The target is a glycoside hydrolase from Desulfobulbales.

Target sequence: MIRVLTLAMLVLAGGCGRQTVEPPTHLLSLGLSQSEVKTRLLSQYVTWQGVPYRNGGQGRRGLDCSAFVQLTYQQKFGLKLPRTTEQQANLGGLITNSGLRPGDLIFFKTGWNDRHIGIYLEKYRFIHVSTTVGVTISKMTDPYWYERYWQARRVFN

Starting nanobody (VHH) binder, numbered sequentially along the chain: QVQLQESGGGLVQPGGSLRLSCIASGRNFDDYDMGWFRQVPGKERTFVSGISRIGRFTYYVNSVKGRFTISRDRAKNTVYLQMNSLKPEDTAVYYCAAREFYTDEIYWGQGTQVTVSS

The predicted pose of the binder on its target:
Amino acid sequence: MIRVLTLAMLVLAGGCGRQTVEPPTHLLSLGLSQSEVKTRLLSQYVTWQGVPYRNGGQGRRGLDCSAFVQLTYQQKFGLKLPRTTEQQANLGGLITNSGLRPGDLIFFKTGWNDRHIGIYLEKYRFIHVSTTVGVTISKMTDPYWYERYWQARRVFN
Amino acid sequence: QVQLQESGGGLVQPGGSLRLSCIASGRNFDDYDMGWFRQVPGKERTFVSGISRIGRFTYYVNSVKGRFTISRDRAKNTVYLQMNSLKPEDTAVYYCAAREFYTDEIYWGQGTQVTVSS
């Protein structure tokens, strides 16, 4: 007797059958220049730099990578993003490396099931919450991040 | 579409060692992160160890760190799990897994039984 084991996916009970309020999958227009976006992101970095990583955290005593993205988008762009990295990875439009611009969400795979998110700034640098140093700017070209780079998403124009 | 073929399971005494092998056939081996999972009857399949596409980074669940070593031989399209200092708690069916890096599509082997006698 041959049994085929089908791995049951961990399926969260999502809001099926009723509309949930999610950001659109197409680009939103905010009327901001790339220079304005970069300025707002640098302002966020100055305010939050060094705040430590805390899984599930959302504030000054510690926050995780997706909470920082959610907070930044709310405070600097007036956009409400979902809470988790997994939800954020499905937002907006997919962007190639050559098309990156300030504000793009960039995603990395840091373990078998572990995903990490940051916000693109410029010159292959991004703002994120490092598990070792807290809120910081890192380079996508560093070997650690380069090998783990997965995708980029654009939420607004 | 990758097909995975595991071997190396068996019965071993506590403190003993086993080496699991997983041969991948089909599409480009370097497009996949490879991993080992295990399952005890009546429970969900759980992560044991993983290794990145080119083998530079390895990952372990805390309960196996220092005892298990994952490796891959890219020339032979094979992933290994060297299991040392085995404990009765390690008794499970062990599955090889391949996850395509960009799509997240996952492929499973048939599983191999590891039994550590109490």

All structures and binding effects here are computed predictions, not experimental measurements.

What does Phe57Tyr, in the binder's CDR2 loop, do to the starting design?

Result: Predicted affinity increases, and this design becomes the parent, the one on which further substitutions are made. Either ring rests against target Tyr144, Glu147 and Arg148, but tyrosine also hydrogen-bonds to the Tyr144 backbone. Its hydroxyl probably adds an anchor without sacrificing packing.

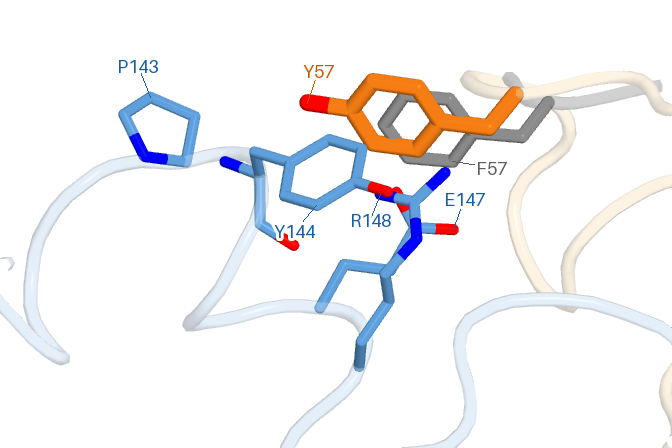
Phe57Tyr near target Tyr144, Glu147 and Arg148, with the old side chain gray, the new one orange and target residues blue. These views use one predicted model apiece and draw its polar contacts as dashes; some don't hold up in repeat predictions, and the text doesn't count them.

How does Ser52Lys + Arg99Ile, in CDR2 and CDR3, fare?

Result: The pair is predicted to be harmful. Lys52 trades serine's hydrogen bond with target Glu147 for one to the Gly111 backbone and contact with Trp112. Ile99 still touches target Trp112 but cannot bond to its backbone as arginine does. The binder shifts, and its Arg53 and Arg56 also lose their links to Glu147.

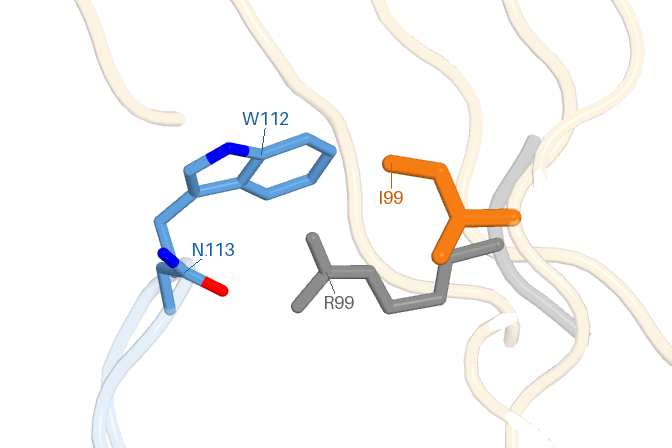
Arg99Ile beside target Trp112 and Asn113.

What if the CDR3 substitution is Arg99Glu alone?

Result: Predicted affinity decreases sharply, and the model cannot place the binder reliably. The parent's Arg99 lies against target Trp112 and hydrogen-bonds to its backbone. Shorter, oppositely charged and unable to donate that bond, glutamate is probably a poor stand-in.

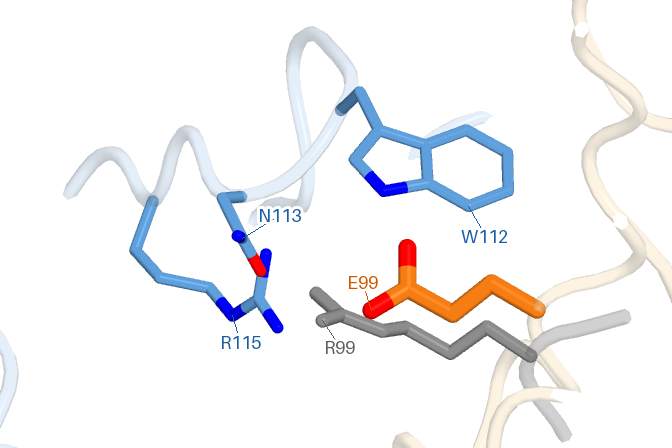
Arg99Glu with target Trp112, Asn113 and Arg115.

What follows from Tyr59Met in CDR2?

Result: It is predicted to diminish binding. Tyr59 covers target Thr110 and Gly111 and hydrogen-bonds to Arg148, whereas methionine keeps only the Gly111 contact. Backbone hydrogen bonds rearrange elsewhere, but the site seems to prefer a broad ring with a polar tip.

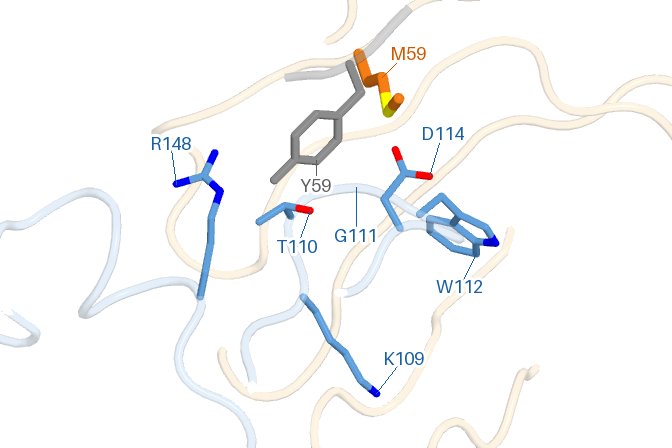
Tyr59Met among target Thr110, Gly111 and Arg148.

How does Asp33Tyr + Arg56Asn, in CDR1 and CDR2, compare with the parent?

Result: This design is less likely to bind, by the model. Tyr33 keeps contact with target Trp112, reaches Gly111 and bonds to the Lys109 backbone, while Asn56 reduces a salt bridge with target Glu147 to a hydrogen bond. Among other rearrangements, binder Phe47 leaves Trp112 and binder Tyr57 leaves Glu147. The losses apparently outweigh the gains.

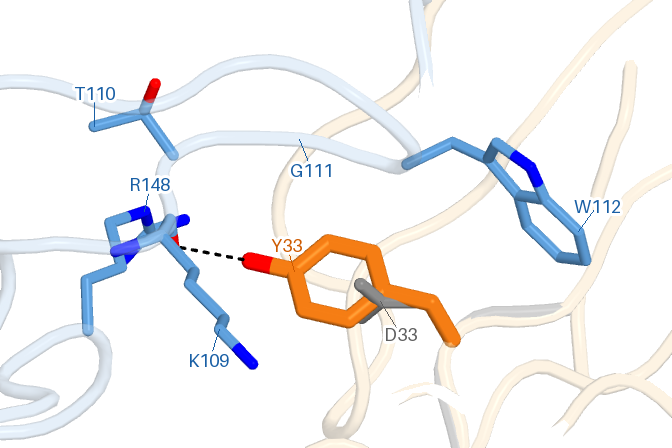
Asp33Tyr near target Lys109, Gly111 and Trp112, with the old binder laid onto the new pose.

What is the effect of Arg53Leu + Asp104Glu, in CDR2 and CDR3?

Result: The pair is predicted to be strongly deleterious, leaving no dependable binding arrangement. In the parent, Arg53 hydrogen-bonds to the target's Glu147 backbone, and Asp104 forms salt bridges with target Lys109 and Arg115. Leucine's side chain cannot donate a hydrogen bond, and glutamate may overreach; either could be responsible.

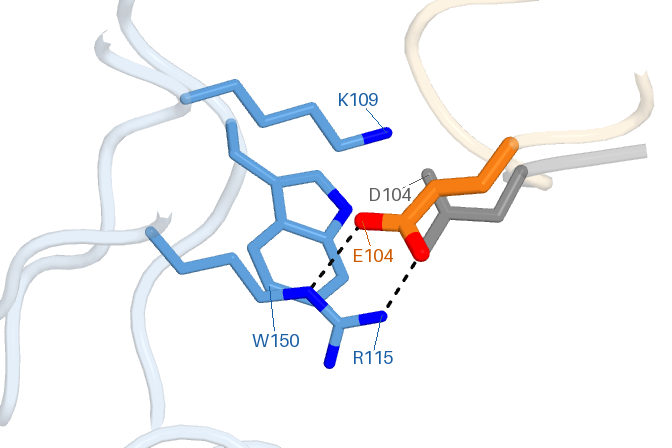
Asp104Glu with target Lys109, Arg115 and Trp150.

What happens when Arg99Gly removes a CDR3 side chain?

Result: Predicted affinity decreases. Glycine only grazes target Trp112, giving up arginine's packing and hydrogen bond there, and binder Arg56 loses its salt bridge to target Glu147. The penalty is smaller than with glutamate, suggesting that a negative charge here costs more than an empty space.

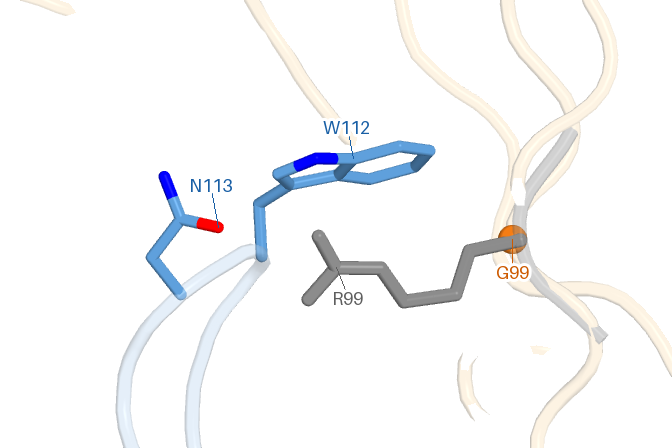
Arg99Gly beside target Trp112 and Asn113.

How does the model judge Asp33Asn + Ala97Asp, in CDR1 and CDR3?

Result: The design is predicted to be far less likely to bind, and no trustworthy complex emerges. Both original residues sit against target Trp112. Burying a new charge at position 97 beside that ring could be costly, although this cannot be separated from removing the charge at 33.

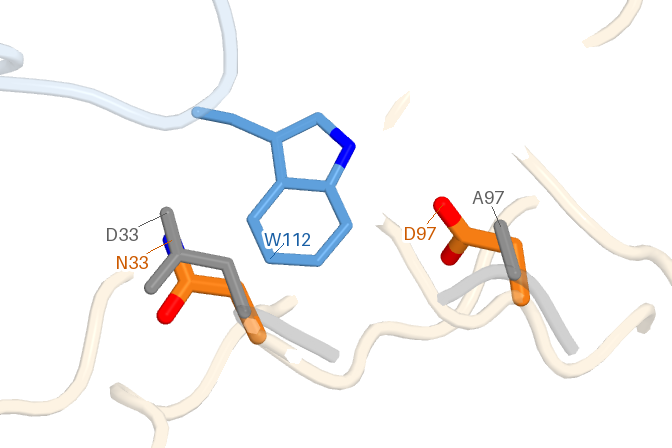
Asp33Asn + Ala97Asp around target Trp112.

What comes of Phe101Leu + Ile106Glu, both in CDR3?

Result: Together they are predicted to be very harmful, and the binder's placement becomes uncertain. The parent's Phe101 nestles among target Lys109, Arg148, Tyr149 and Trp150, while its Ile106 just brushes Trp112. Leucine may fill the aromatic site poorly, or glutamate may be unwelcome near the tryptophan.

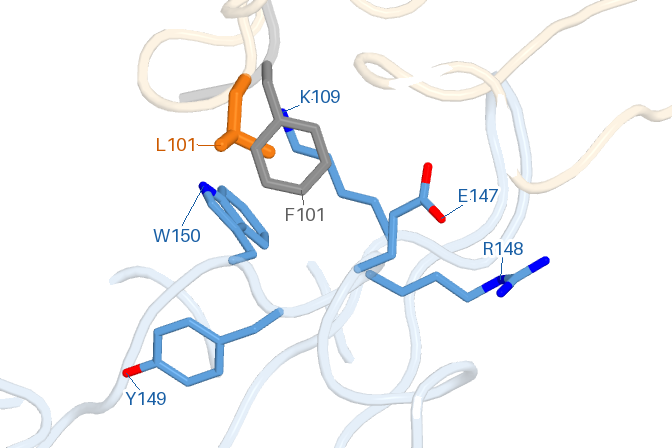
Phe101Leu among target Lys109, Arg148, Tyr149 and Trp150.

What about Ala97Trp + Glu100Leu, also in CDR3?

Result: The pair is predicted to diminish binding. Trp97 touches target Trp112 as alanine does, and Leu100 loses glutamate's faint contact with target Lys109. The binder shifts: its framework Phe37 leaves Trp112, and its Tyr59 exchanges target Thr110 for Trp112. Crowding by the larger ring is one possible cause.

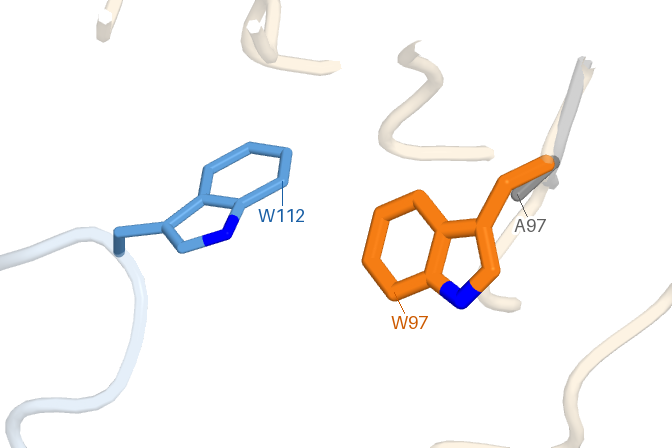
Ala97Trp beside target Trp112, with the old binder laid onto the new pose.

How does Arg53His + Arg99His, in CDR2 and CDR3, turn out?

Result: Predicted affinity falls steeply, with no reliable fit to the target. The parent's arginines hydrogen-bond to the target backbone at Glu147 and Trp112, respectively. Histidine is shorter and mostly uncharged, so it may not span those gaps.

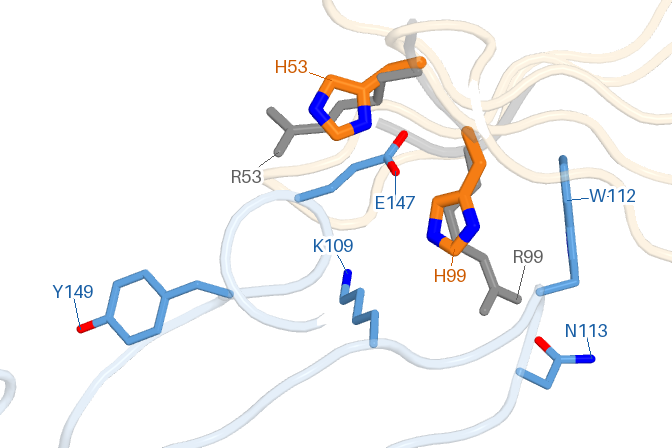
Arg53His + Arg99His with target Trp112, Asn113 and Glu147.

What does Tyr57Phe + Phe101Pro do in the same two loops?

Result: It is predicted to be highly deleterious, and the model finds no convincing complex. Phe57 lacks the hydroxyl that bonds to target Tyr144, but the starting design docks without it, so suspicion falls on Pro101. Proline removes the aromatic ring and constrains a stretch of backbone that hydrogen-bonds to target Lys109.

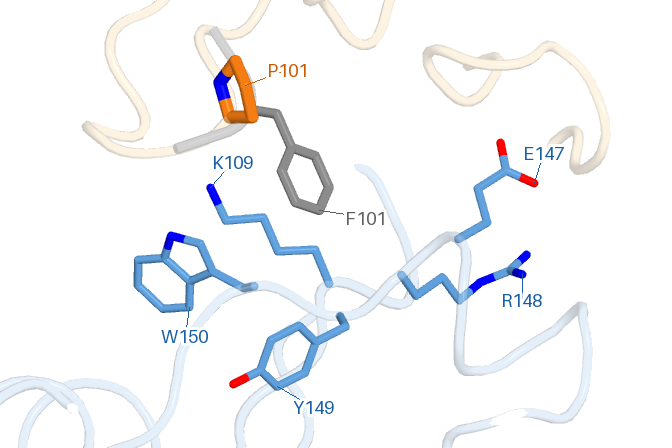
Phe101Pro near target Lys109, Tyr149 and Trp150, with the variant laid onto the earlier design's pose.

How does Arg53Lys + Ile106Arg, again in CDR2 and CDR3, fare?

Result: The pair is predicted to be beneficial, and this design becomes the parent. Arg106 replaces a marginal contact with target Trp112 by a hydrogen bond to Asn113, despite approaching the target's positive Arg115. The backbone of binder Tyr102 gains a bond to target Lys109. These gains seem to outweigh losses at target Glu147, where Lys53 drops arginine's hydrogen bond and binder Arg56 its salt bridge. Neither substitution can be credited alone.

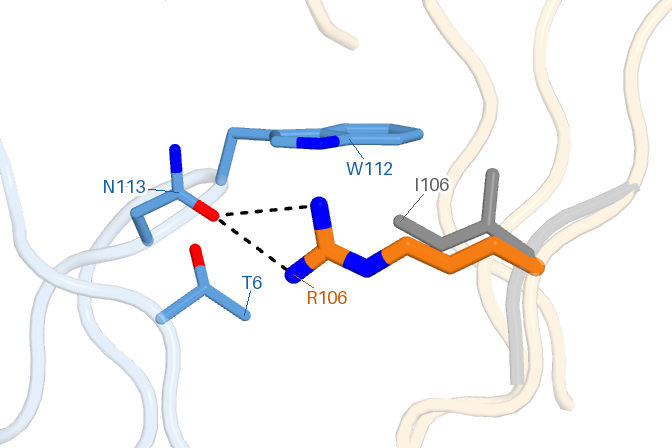
Ile106Arg near target Trp112 and Asn113, with the old binder laid onto the new pose.

What is the effect of Asp104Asn in CDR3?

Result: It is predicted to diminish binding greatly. Salt bridges with target Lys109 and Arg115 give way to a hydrogen bond with Lys109, and binder Tyr102 loses its backbone bond to that lysine. Since asparagine is about the size of aspartate, the negative charge is probably what matters.

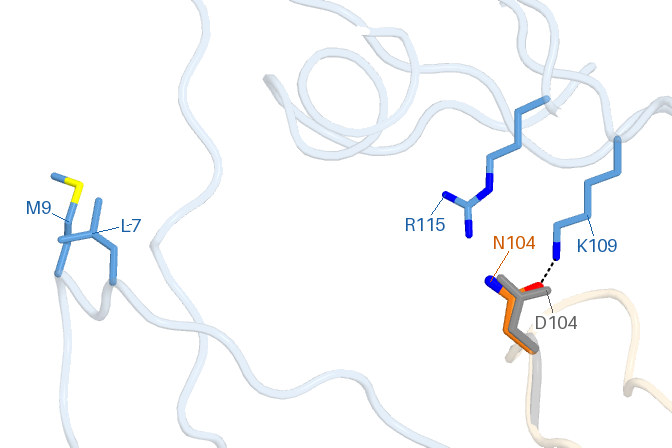
Asp104Asn beside target Lys109 and Arg115.

What happens with Tyr57Phe on its own in CDR2?

Result: The reversal is predicted to be harmful. The ring still meets target Tyr144, Glu147 and Arg148, but the hydrogen bond to the Tyr144 backbone disappears, as does the bond from binder Tyr102 to target Lys109. This again points to the value of the hydroxyl.

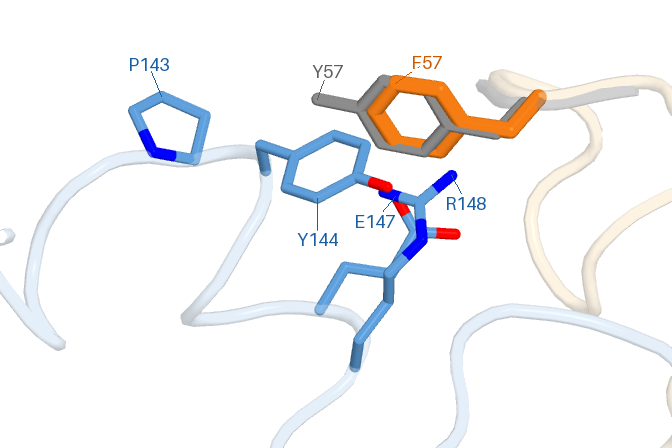
Tyr57Phe near target Tyr144, Glu147 and Arg148.

What follows from Ile54Ser in CDR2?

Result: It is predicted to boost binding greatly, and this design becomes the parent. Serine keeps the backbone hydrogen bond to target Glu147 and replaces isoleucine's nonpolar contact with a side-chain hydrogen bond. A small hydroxyl plausibly suits that carboxylate better. Binder Lys53 also settles against Glu147, and target Arg148 gains a salt bridge with binder Asp33, though it parts from binder Tyr57 and nears the binder's positive Arg99.

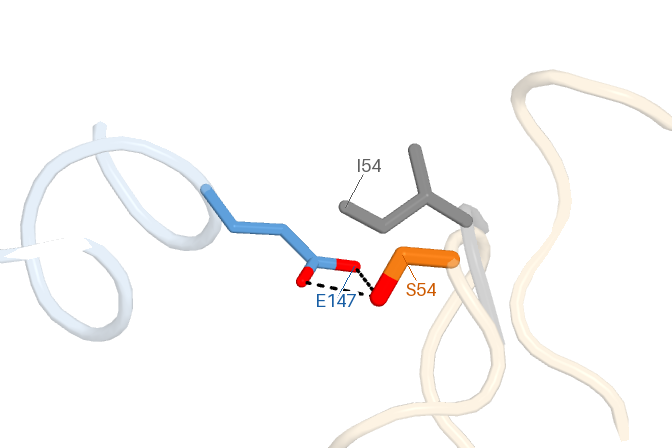
Ile54Ser beside target Glu147.

How does Arg56Pro, nearby in CDR2, compare with the parent?

Result: It is predicted to be roughly neutral, and the parent is retained. Arg56 by now only skims target Glu147, and proline does the same, so there is apparently little to lose.

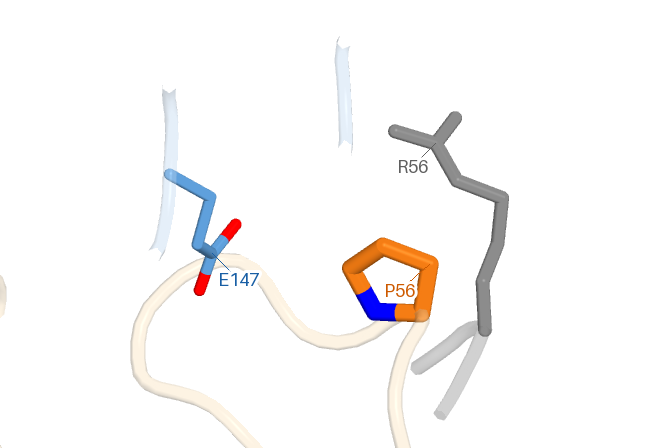
Arg56Pro beside target Glu147.

What does Tyr102Asp do in CDR3?

Result: The design is much less likely to bind, by the model. Asp102 forms a salt bridge with target Arg3, but the position's backbone bond to target Lys109 is lost, along with the bridge from binder Asp33 to target Arg148. The new charge pair seems poor compensation.

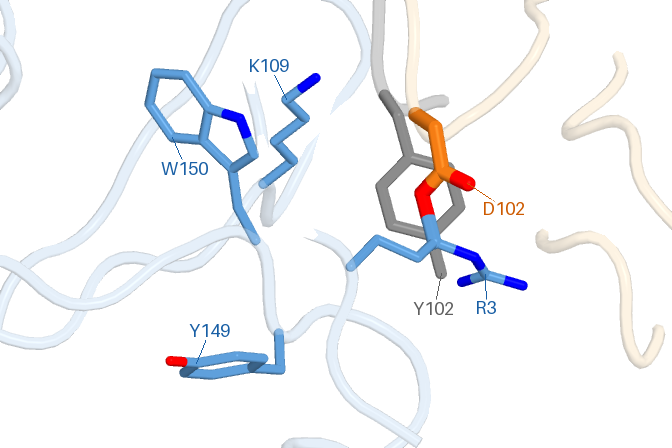
Tyr102Asp with target Arg3, Lys109, Tyr149 and Trp150.

The best design overall carries Arg53Lys + Ile54Ser + Phe57Tyr + Ile106Arg. Its interface is confidently modelled, and it is predicted to bind far better than the starting nanobody.

Final sequence: QVQLQESGGGLVQPGGSLRLSCIASGRNFDDYDMGWFRQVPGKERTFVSGISKSGRYTYYVNSVKGRFTISRDRAKNTVYLQMNSLKPEDTAVYYCAAREFYTDERYWGQGTQVTVSS

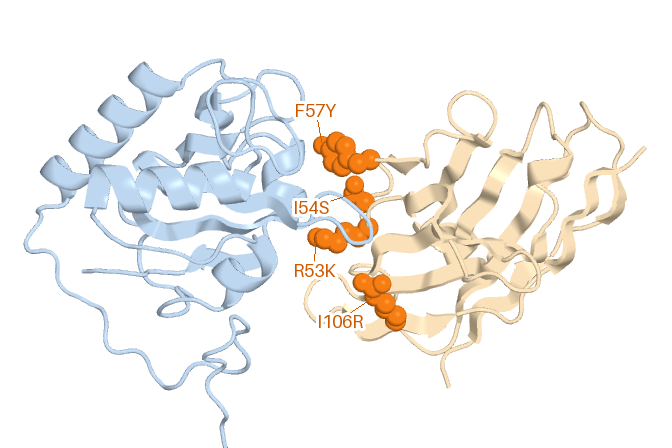
The final complex, with the target pale blue, the binder pale orange and side chains that differ from the start as orange spheres.

Against this target, the predictions favor a binder that surrounds Trp112, offers hydrogen bonds around Glu147 and places a negative charge by Lys109 and Arg115. On the binder, Asp33, Phe37, Phe47, a small Ala97 and a long Arg99 enclose the tryptophan. Small hydroxyl side chains at 52 and 54 engage the glutamate, while tyrosines at 57 and 59 combine packing with hydrogen bonds. Asp104 supplies the negative charge, and aromatic Phe101 and Tyr102 hold the target lysine through their backbones. Lys53 and Arg106 are favored as a pair, and position 56 tolerates proline.

The predictions argue against neutralizing binder Asp104, putting an acid at 99 or 102, stripping the side chain from 99, or giving up the tyrosine at 57 or 59. Bulk or charge at 97 and nonaromatic residues at 101 also look unfavorable, although these appear only alongside other substitutions.